# Minibinder variants against Firehammervirus xanthine-guanine phosphoribosyltransferase

The starting design is a 72-residue minibinder that lays two helices against xanthine-guanine phosphoribosyltransferase from Firehammervirus, or possibly one domain of it.

Target sequence: MSTIKLTWNDIHQALHNLTNEVDLKNFDCILTPNRGGLIITGMLQYLQDIKLPVCVINDSGVINIQNYKKILFLDDINDTSKTIFKIQKVFNGLITFKTLFERYNSPFKTETINIILNDAWLIFPWDVEPEVLNLRK

Starting binder: GLTKKEEEQLELAKEILSNQKTSSKLISQYKLLVRDAKSVGYSDEFLEKLKEIAKKIGREKGFKNIEELDKI

Modelled complex:
């Protein structure tokens, strides 16, 4: 099994490309999974100097998004798309899905982000311990 | 020559690179494809052809800074 070790420069470049495609002024809230998605959310809000309510998805699936009409979903990687499909089943409003990275065989296709062709594990710069043990999905 | 797997991957890479709308995105995507190919252990011939494909696409689309691909 192969790995790709991402640097902060890799993250900054991917985020720079993302910030040119997304205008936070168009959204009512940001919906994100934990850790990696939260880090990206903070960086994007800083770069655009815009603060939105942030709704965090946890493993229990509790999502308090029903009061919002235009949601931006942010995550570090789209792999299995399980979270995306779960959200689509329970939310009837407008959601834009964006991730920094996406695996080629992901069942849901976002339009914004770098594609990984193989089954390599991405090690993000915020993974400070041996995080290759699948501590997140 | 390239293996059958390598040939298939080059065709996918070409499609992915062709969809990139800016120079910055093309370069970013190429860099990731190189790292992915190296992590799997694809041949030097694969890496050279991948570079040729990325450069050709960048030139066809009129993107600037294509010479940066040589630094990757």
């Amino acid at each position: 099994m192969s790995t790709i070790k991402l640097t902060w420069n890799d993250i900054h470049q991917a985020l720079h490309n993302l910030t040119n495609e997304v205008d936070l002024k168009n959204f009512d809230c940001i919906l994100t999974p934990n850790r990696g998605g939260l880090i990206i959310t903070g960086m994007l809000q800083y770069l655009q100097d815009i603060k939105l309510p942030v709704c965090v998805i946890n493993d229990s699936g509790v999502i308090n998004i029903q009061n919002y009409k235009k949601i931006l979903f942010l995550d570090d990687i789209n792999d299995t798309s399980k979270t995306i499909f779960k959200i689509q089943k329970v939310f009837n409003g407008l959601i834009t899905f964006k991730t920094l990275f996406e695996r080629y065989n992901s069942p849901f296709k976002t339009e914004t982000i770098n594609i990984i062709l193989n089954d390599a594990w991405l090690i993000f710069p915020w993974d400070v311990e041996p995080e290759v043990l699948n501590l997140r999905k | 020559g390239l293996t059958k797997k390598e040939e298939e991957q080059l065709e996918l890479a070409k499609e992915i690179l062709s969809n990139q709308k800016t120079s910055s995105k093309l370069i970013s995507q190429y860099k990731l494809l190189v790292r992915d190919a190296k992590s799997v252990g694809y041949s030097d011939e694969f890496l050279e052809k991948l570079k040729e494909i990325a450069k050709k696409i960048g030139r066809e689309k009129g993107f600037k800074n294509i010479e940066e691909l040589d630094k990757i």

Binder residues L12, I16, L32 and L33 cover a hydrophobic loop surface formed by target F101, Y104 and I115 to L117, while binder Q29 and D36 hydrogen-bond to its backbone. The second helix also reaches target D10, Q13, N17 and E21, a polar helical face.

All structures and effects here are computed from modelled interfaces, not measured. Each variant is compared with the parent sequence, meaning the best design so far.

## S to Y at position 24, S to T at position 39

In the second helix, S24 hydrogen-bonds to target N17, and S39 to target S2. Changing both is expected to hurt badly. The variant has no reliable pose, so contacts cannot show which mutation is responsible.

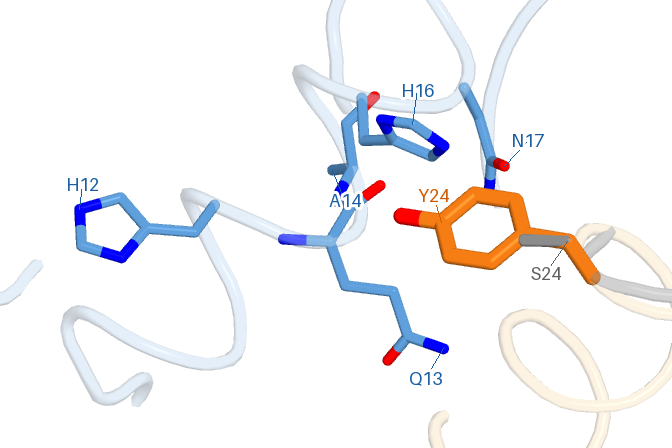
S to Y at position 24, overlaid on the parent pose near target Q13 and N17, with the old side chain gray, the new one orange and target residues blue. The close-ups each come from a single predicted structure, whose polar contacts are dashed; only those that persist from model to model count as bonds in the text.

## K to Q at position 25

K25, in the second helix, rests against target N17 and forms a salt bridge with target E21. Glutamine is expected to help, and it enters the parent sequence. Q25 contacts target N17 and I113 and hydrogen-bonds to E21. Binder K21 takes over the salt bridge, Q20 bonds to the target I113 backbone, and S28 switches from target N114 to N17. The benefit may come from this rearranged polar network.

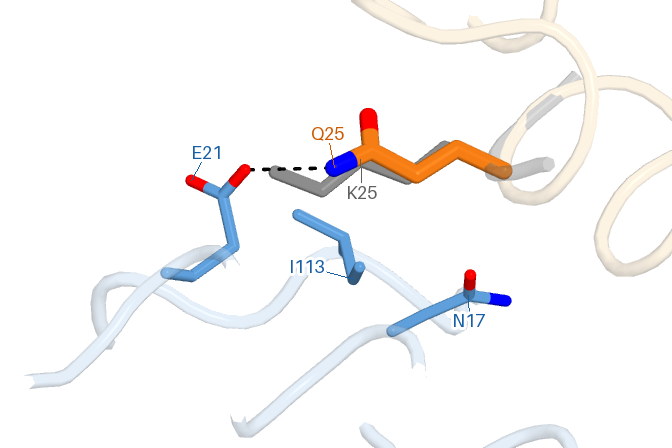
K to Q at position 25, with target N17, E21 and I113.

## K to Y at position 21

K21, in the loop between the helices, now pairs with target E21. Tyrosine here is expected to hurt considerably. Y21 finds no lasting partner, which suggests that the charge pair matters.

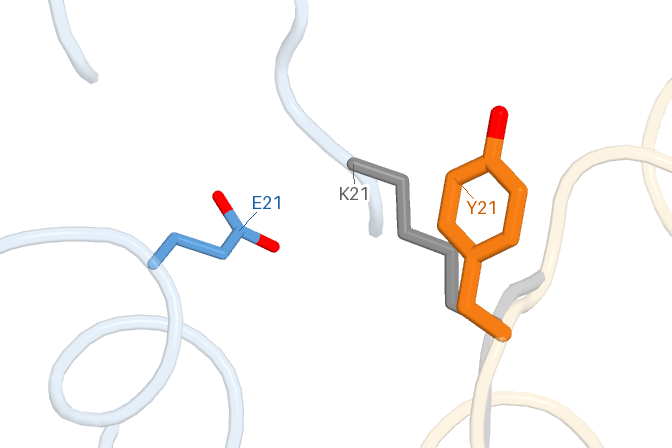
K to Y at position 21, beside target E21.

## Q to V at position 9

Q9, in the first helix, lies against target L117 and hydrogen-bonds to target N118. This mutation is expected to hurt a great deal. V9 only grazes both residues, probably because valine is short and has no side-chain group for hydrogen bonding.

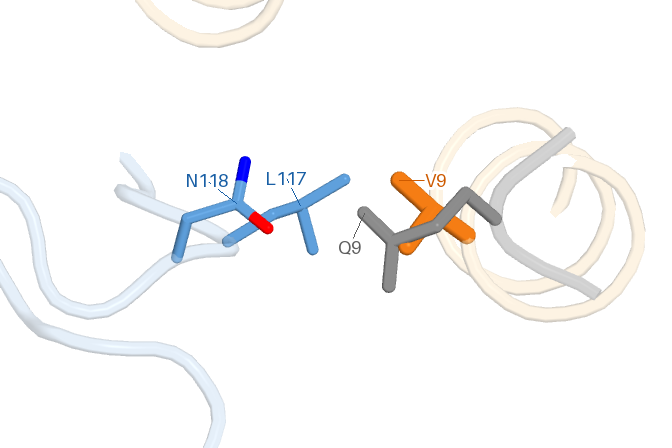
Q to V at position 9, with target L117 and N118.

## Y to F at position 42

Y42, in a binder loop, only brushes target N118. Removing its hydroxyl is expected to help, so F42 is carried forward. It makes no consistent target contact. Elsewhere, binder D36 regains a bond to the target L117 backbone, and I16 loses touch with target Y104. The benefit appears indirect, and its cause is unclear.

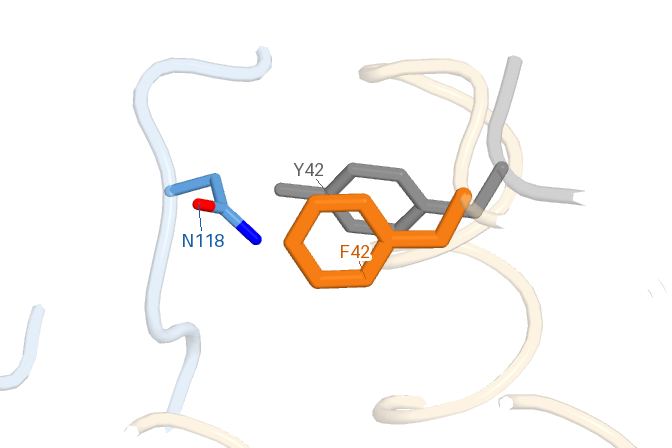
Y to F at position 42, near target N118.

## L to K at position 12, D to E at position 36

L12, in the first helix, sits on target Y104 and L117. D36, in the second, bonds to the backbone of target L117 and N118 and to the N118 side chain. Together the mutations are expected to hurt. K12 keeps the packing and E36 the backbone bonds, but binder positions 9 and 36 both lose their bonds to the target N118 side chain. Either that loss or the new charge on a hydrophobic surface could contribute.

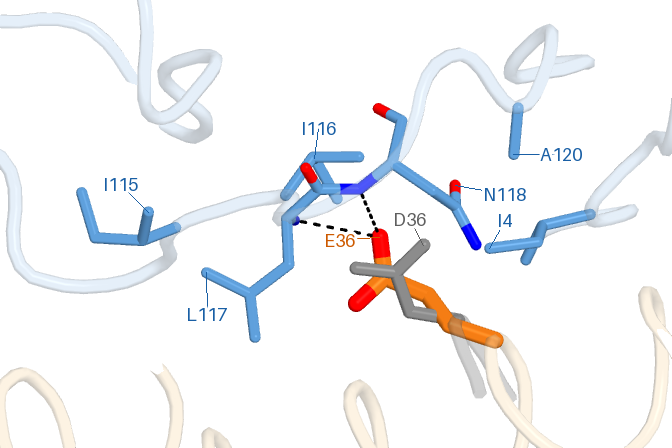
D to E at position 36, with target I4, I116, L117 and N118.

## S to N at position 28, S to Y at position 39

Along the second helix, S28 hydrogen-bonds to target N17, and S39 now skims target S2, T3 and A120. The pair is expected to hurt severely, and the binder can no longer be placed with confidence. Larger side chains may crowd one or both sites.

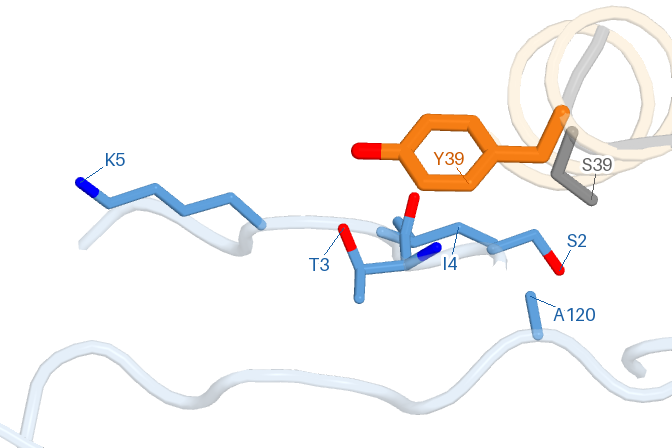
S to Y at position 39, overlaid on the parent pose near target S2, T3 and A120.

## L to K at position 12

L12, which covers target Y104 and L117, now changes alone. Lysine is expected to hurt. It touches the same residues, and binder E15 even gains a hydrogen bond to target Y104. A likely cost is partly burying a charge where leucine offers only hydrocarbon.

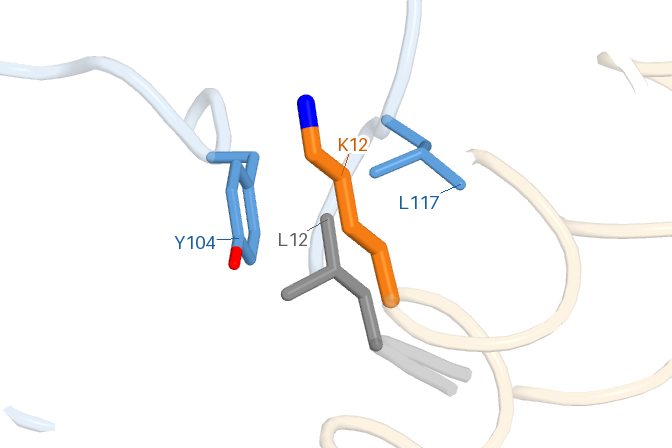
L to K at position 12, with target Y104 and L117.

## V to P at position 40

V40, late in the second helix, leans on target N118. The substitution is expected to hurt. P40 has no stable target contact, and the binder S24 backbone loses its bond to target N17. Proline lacks a backbone NH and may distort the helix end.

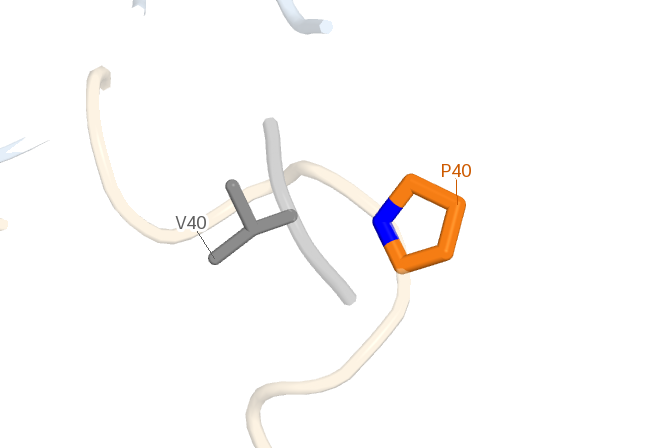
V to P at position 40, with the parent binder overlaid on the variant's pose.

## Q to V at position 20, Q to W at position 29

Loop residue Q20 bonds to the backbone of target I113, and Q29, in the second helix, to that of target I115. Replacing both is expected to hurt greatly, and no dependable pose emerges. Neither replacement has an amide to satisfy the exposed backbone, a plausible cause, though their effects cannot be separated.

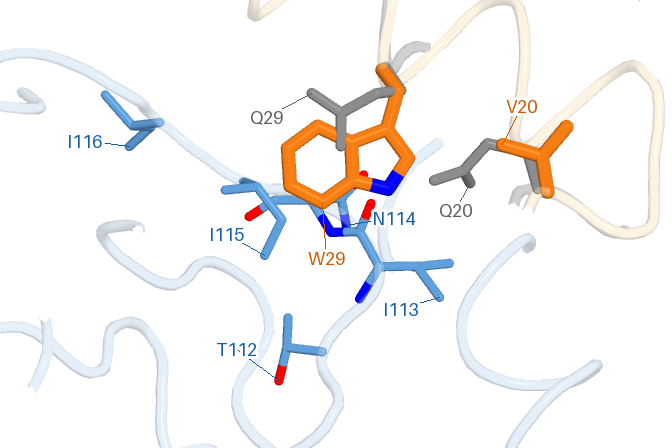
Q to V at position 20 and Q to W at position 29, overlaid on the parent pose along target T112 to I116.

## Q to N at position 9, I to V at position 16

In the first helix, Q9 contacts target L117 and N118, while I16 rests on target I115 and L117. Shortening both is expected to help, and both mutations join the parent sequence. N9 keeps the hydrogen bond to target N118 that valine at this position cannot make. V16 contacts target Y104 and I115, and binder E15 bonds to target Y104. The helix may fit more closely, but neither mutation can be credited alone.

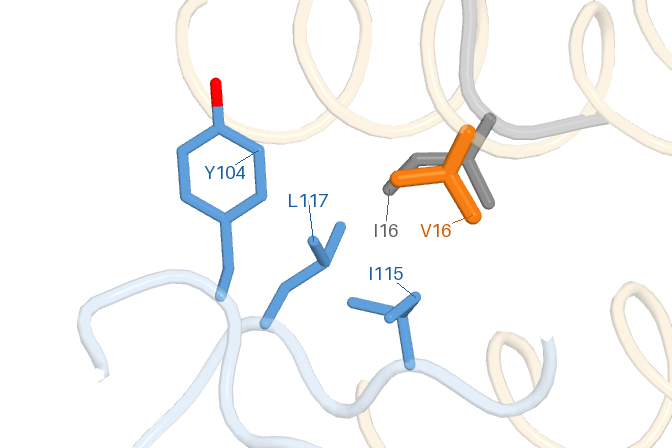
I to V at position 16, with target Y104, I115 and L117.

## Q to H at position 25

Q25 touches target N17 and I113 and hydrogen-bonds to target E21 and the N17 backbone. A histidine is expected to hurt. H25 keeps the packing and the E21 bond but loses the backbone bond, and the binder S24 backbone also releases target N17. The rigid ring probably cannot match glutamine's bonding geometry.

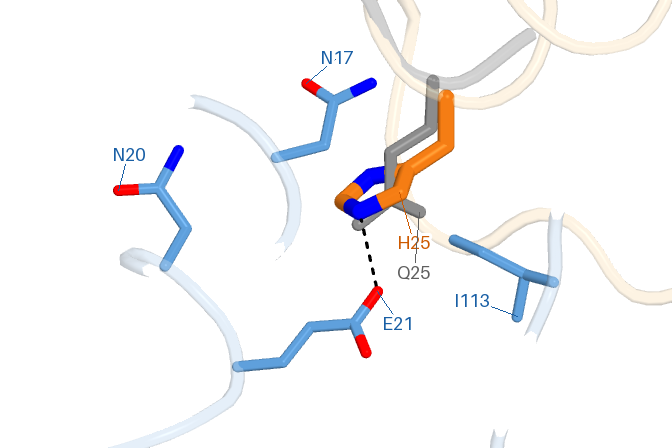
Q to H at position 25, with target N17, N20, E21 and I113.

## L to M at position 33

L33, in the second helix, meets target L117. Swapping in methionine is expected to hurt. M33 meets the same residue, so the contacts do not explain the difference.

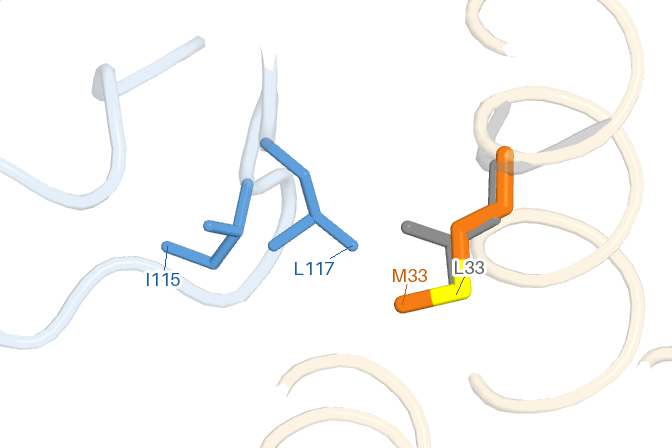
L to M at position 33, with target I115 and L117.

## S to N at position 28, L to F at position 33

S28 bonds to target N17, and L33 lies against target L117. This combination is expected to hurt. F33 retains its contact, but N28 only grazes the target helix, and binder K31 loses its salt bridge to target D10. These polar losses may be the cause. Because N28 appears here without loss of the pose, Y39 is the likelier culprit in the earlier pairing, although the parent sequences differ.

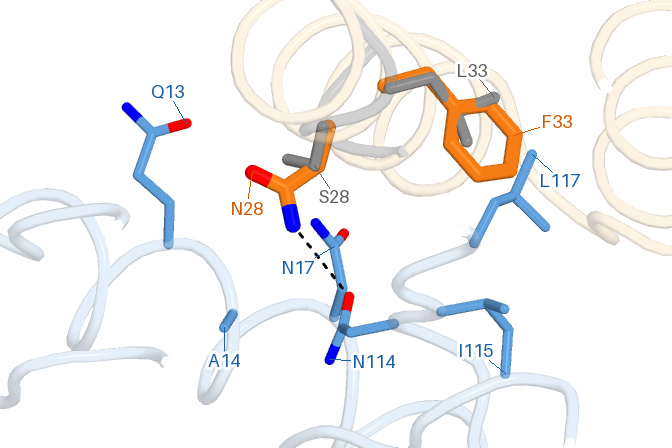
S to N at position 28 and L to F at position 33, with target Q13, A14, N17 and L117.

## R to L at position 35, V to S at position 40

R35, in the second helix, touches target I4, bonds to the target K5 backbone and pairs with target D10. V40 contacts target N118. The double mutation is expected to help, and both changes are kept. L35 retains only the I4 contact, S40 scarcely reaches N118, and binder L32 gains contact with target I115. Better hydrophobic packing may outweigh the lost polar bonds, though neither mutation is tested alone. Acceptance of S40 suggests that proline's cost involves more than a lost contact.

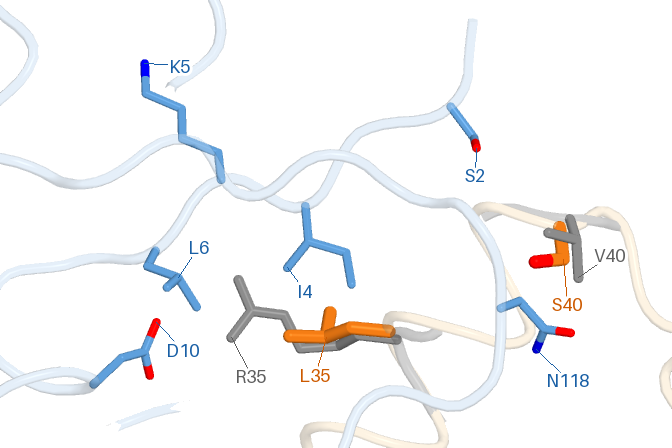
R to L at position 35 and V to S at position 40, with target I4, K5, D10 and N118.

## K to Y at position 5

Binder K5, early in the first helix, makes only glancing contact with target N118. The change is expected to hurt. Y5 gains a hydrogen bond to target N118, while binder Q25 loses its bond to the target N17 backbone. A new bond at one edge may disturb the fit at the other.

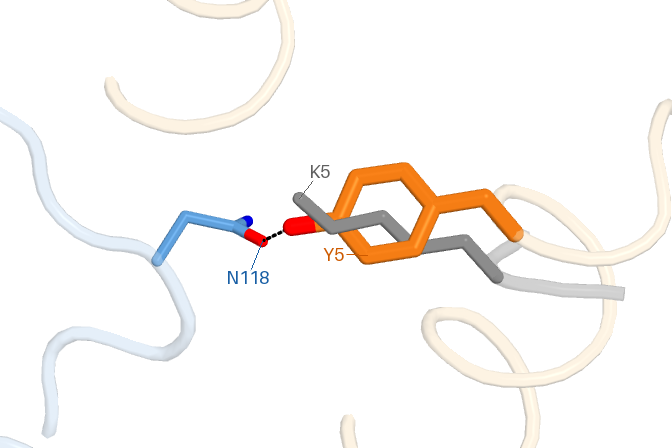
K to Y at position 5, beside target N118.

## The resulting design

The best design overall is the variant that adds L35 and S40 to the retained N9, V16, Q25 and F42. Together, these mutations are expected to help greatly relative to the start, and the predicted interface is confident.

Final binder: GLTKKEEENLELAKEVLSNQKTSSQLISQYKLLVLDAKSSGFSDEFLEKLKEIAKKIGREKGFKNIEELDKI

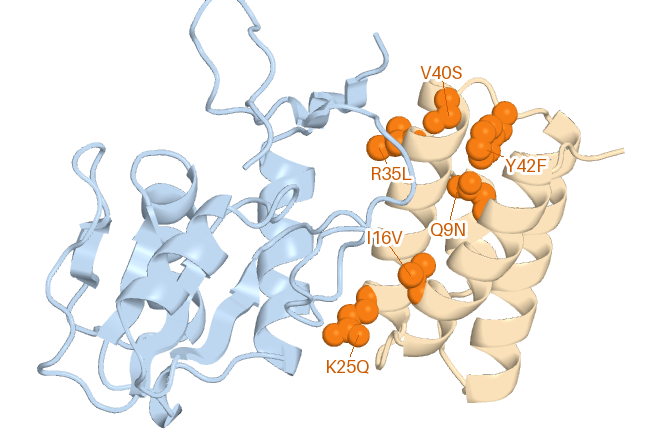
The final complex, with the target pale blue, the binder pale orange and side chains that differ from the start as orange spheres.

## What this target wants

The predictions favor aliphatic side chains at binder positions 12, 16, 32 and 33, covering target F101, Y104 and I115 to L117, with leucine preferred at 12 and 33. Leucine at 35 fits against target I4.

Around this patch they favor well-matched polar groups: binder Q20, Q29 and D36 for the target's loop backbone, an amide at 9 for target N118, Q25 and K21 for target E21, and serines at 24 and 28 for target N17. Support for positions 20, 24, 28, 29, 35 and 36 comes only from contacts and paired mutations, and for 32 from contacts alone.

They disfavor lysine at 12, proline at 40, losing the amide at 9 or the charge at 21 and, less certainly, enlarging the serines at 24, 28 and 39. At the rim, they prefer K5 and F42 to tyrosine, even where tyrosine adds a hydrogen bond.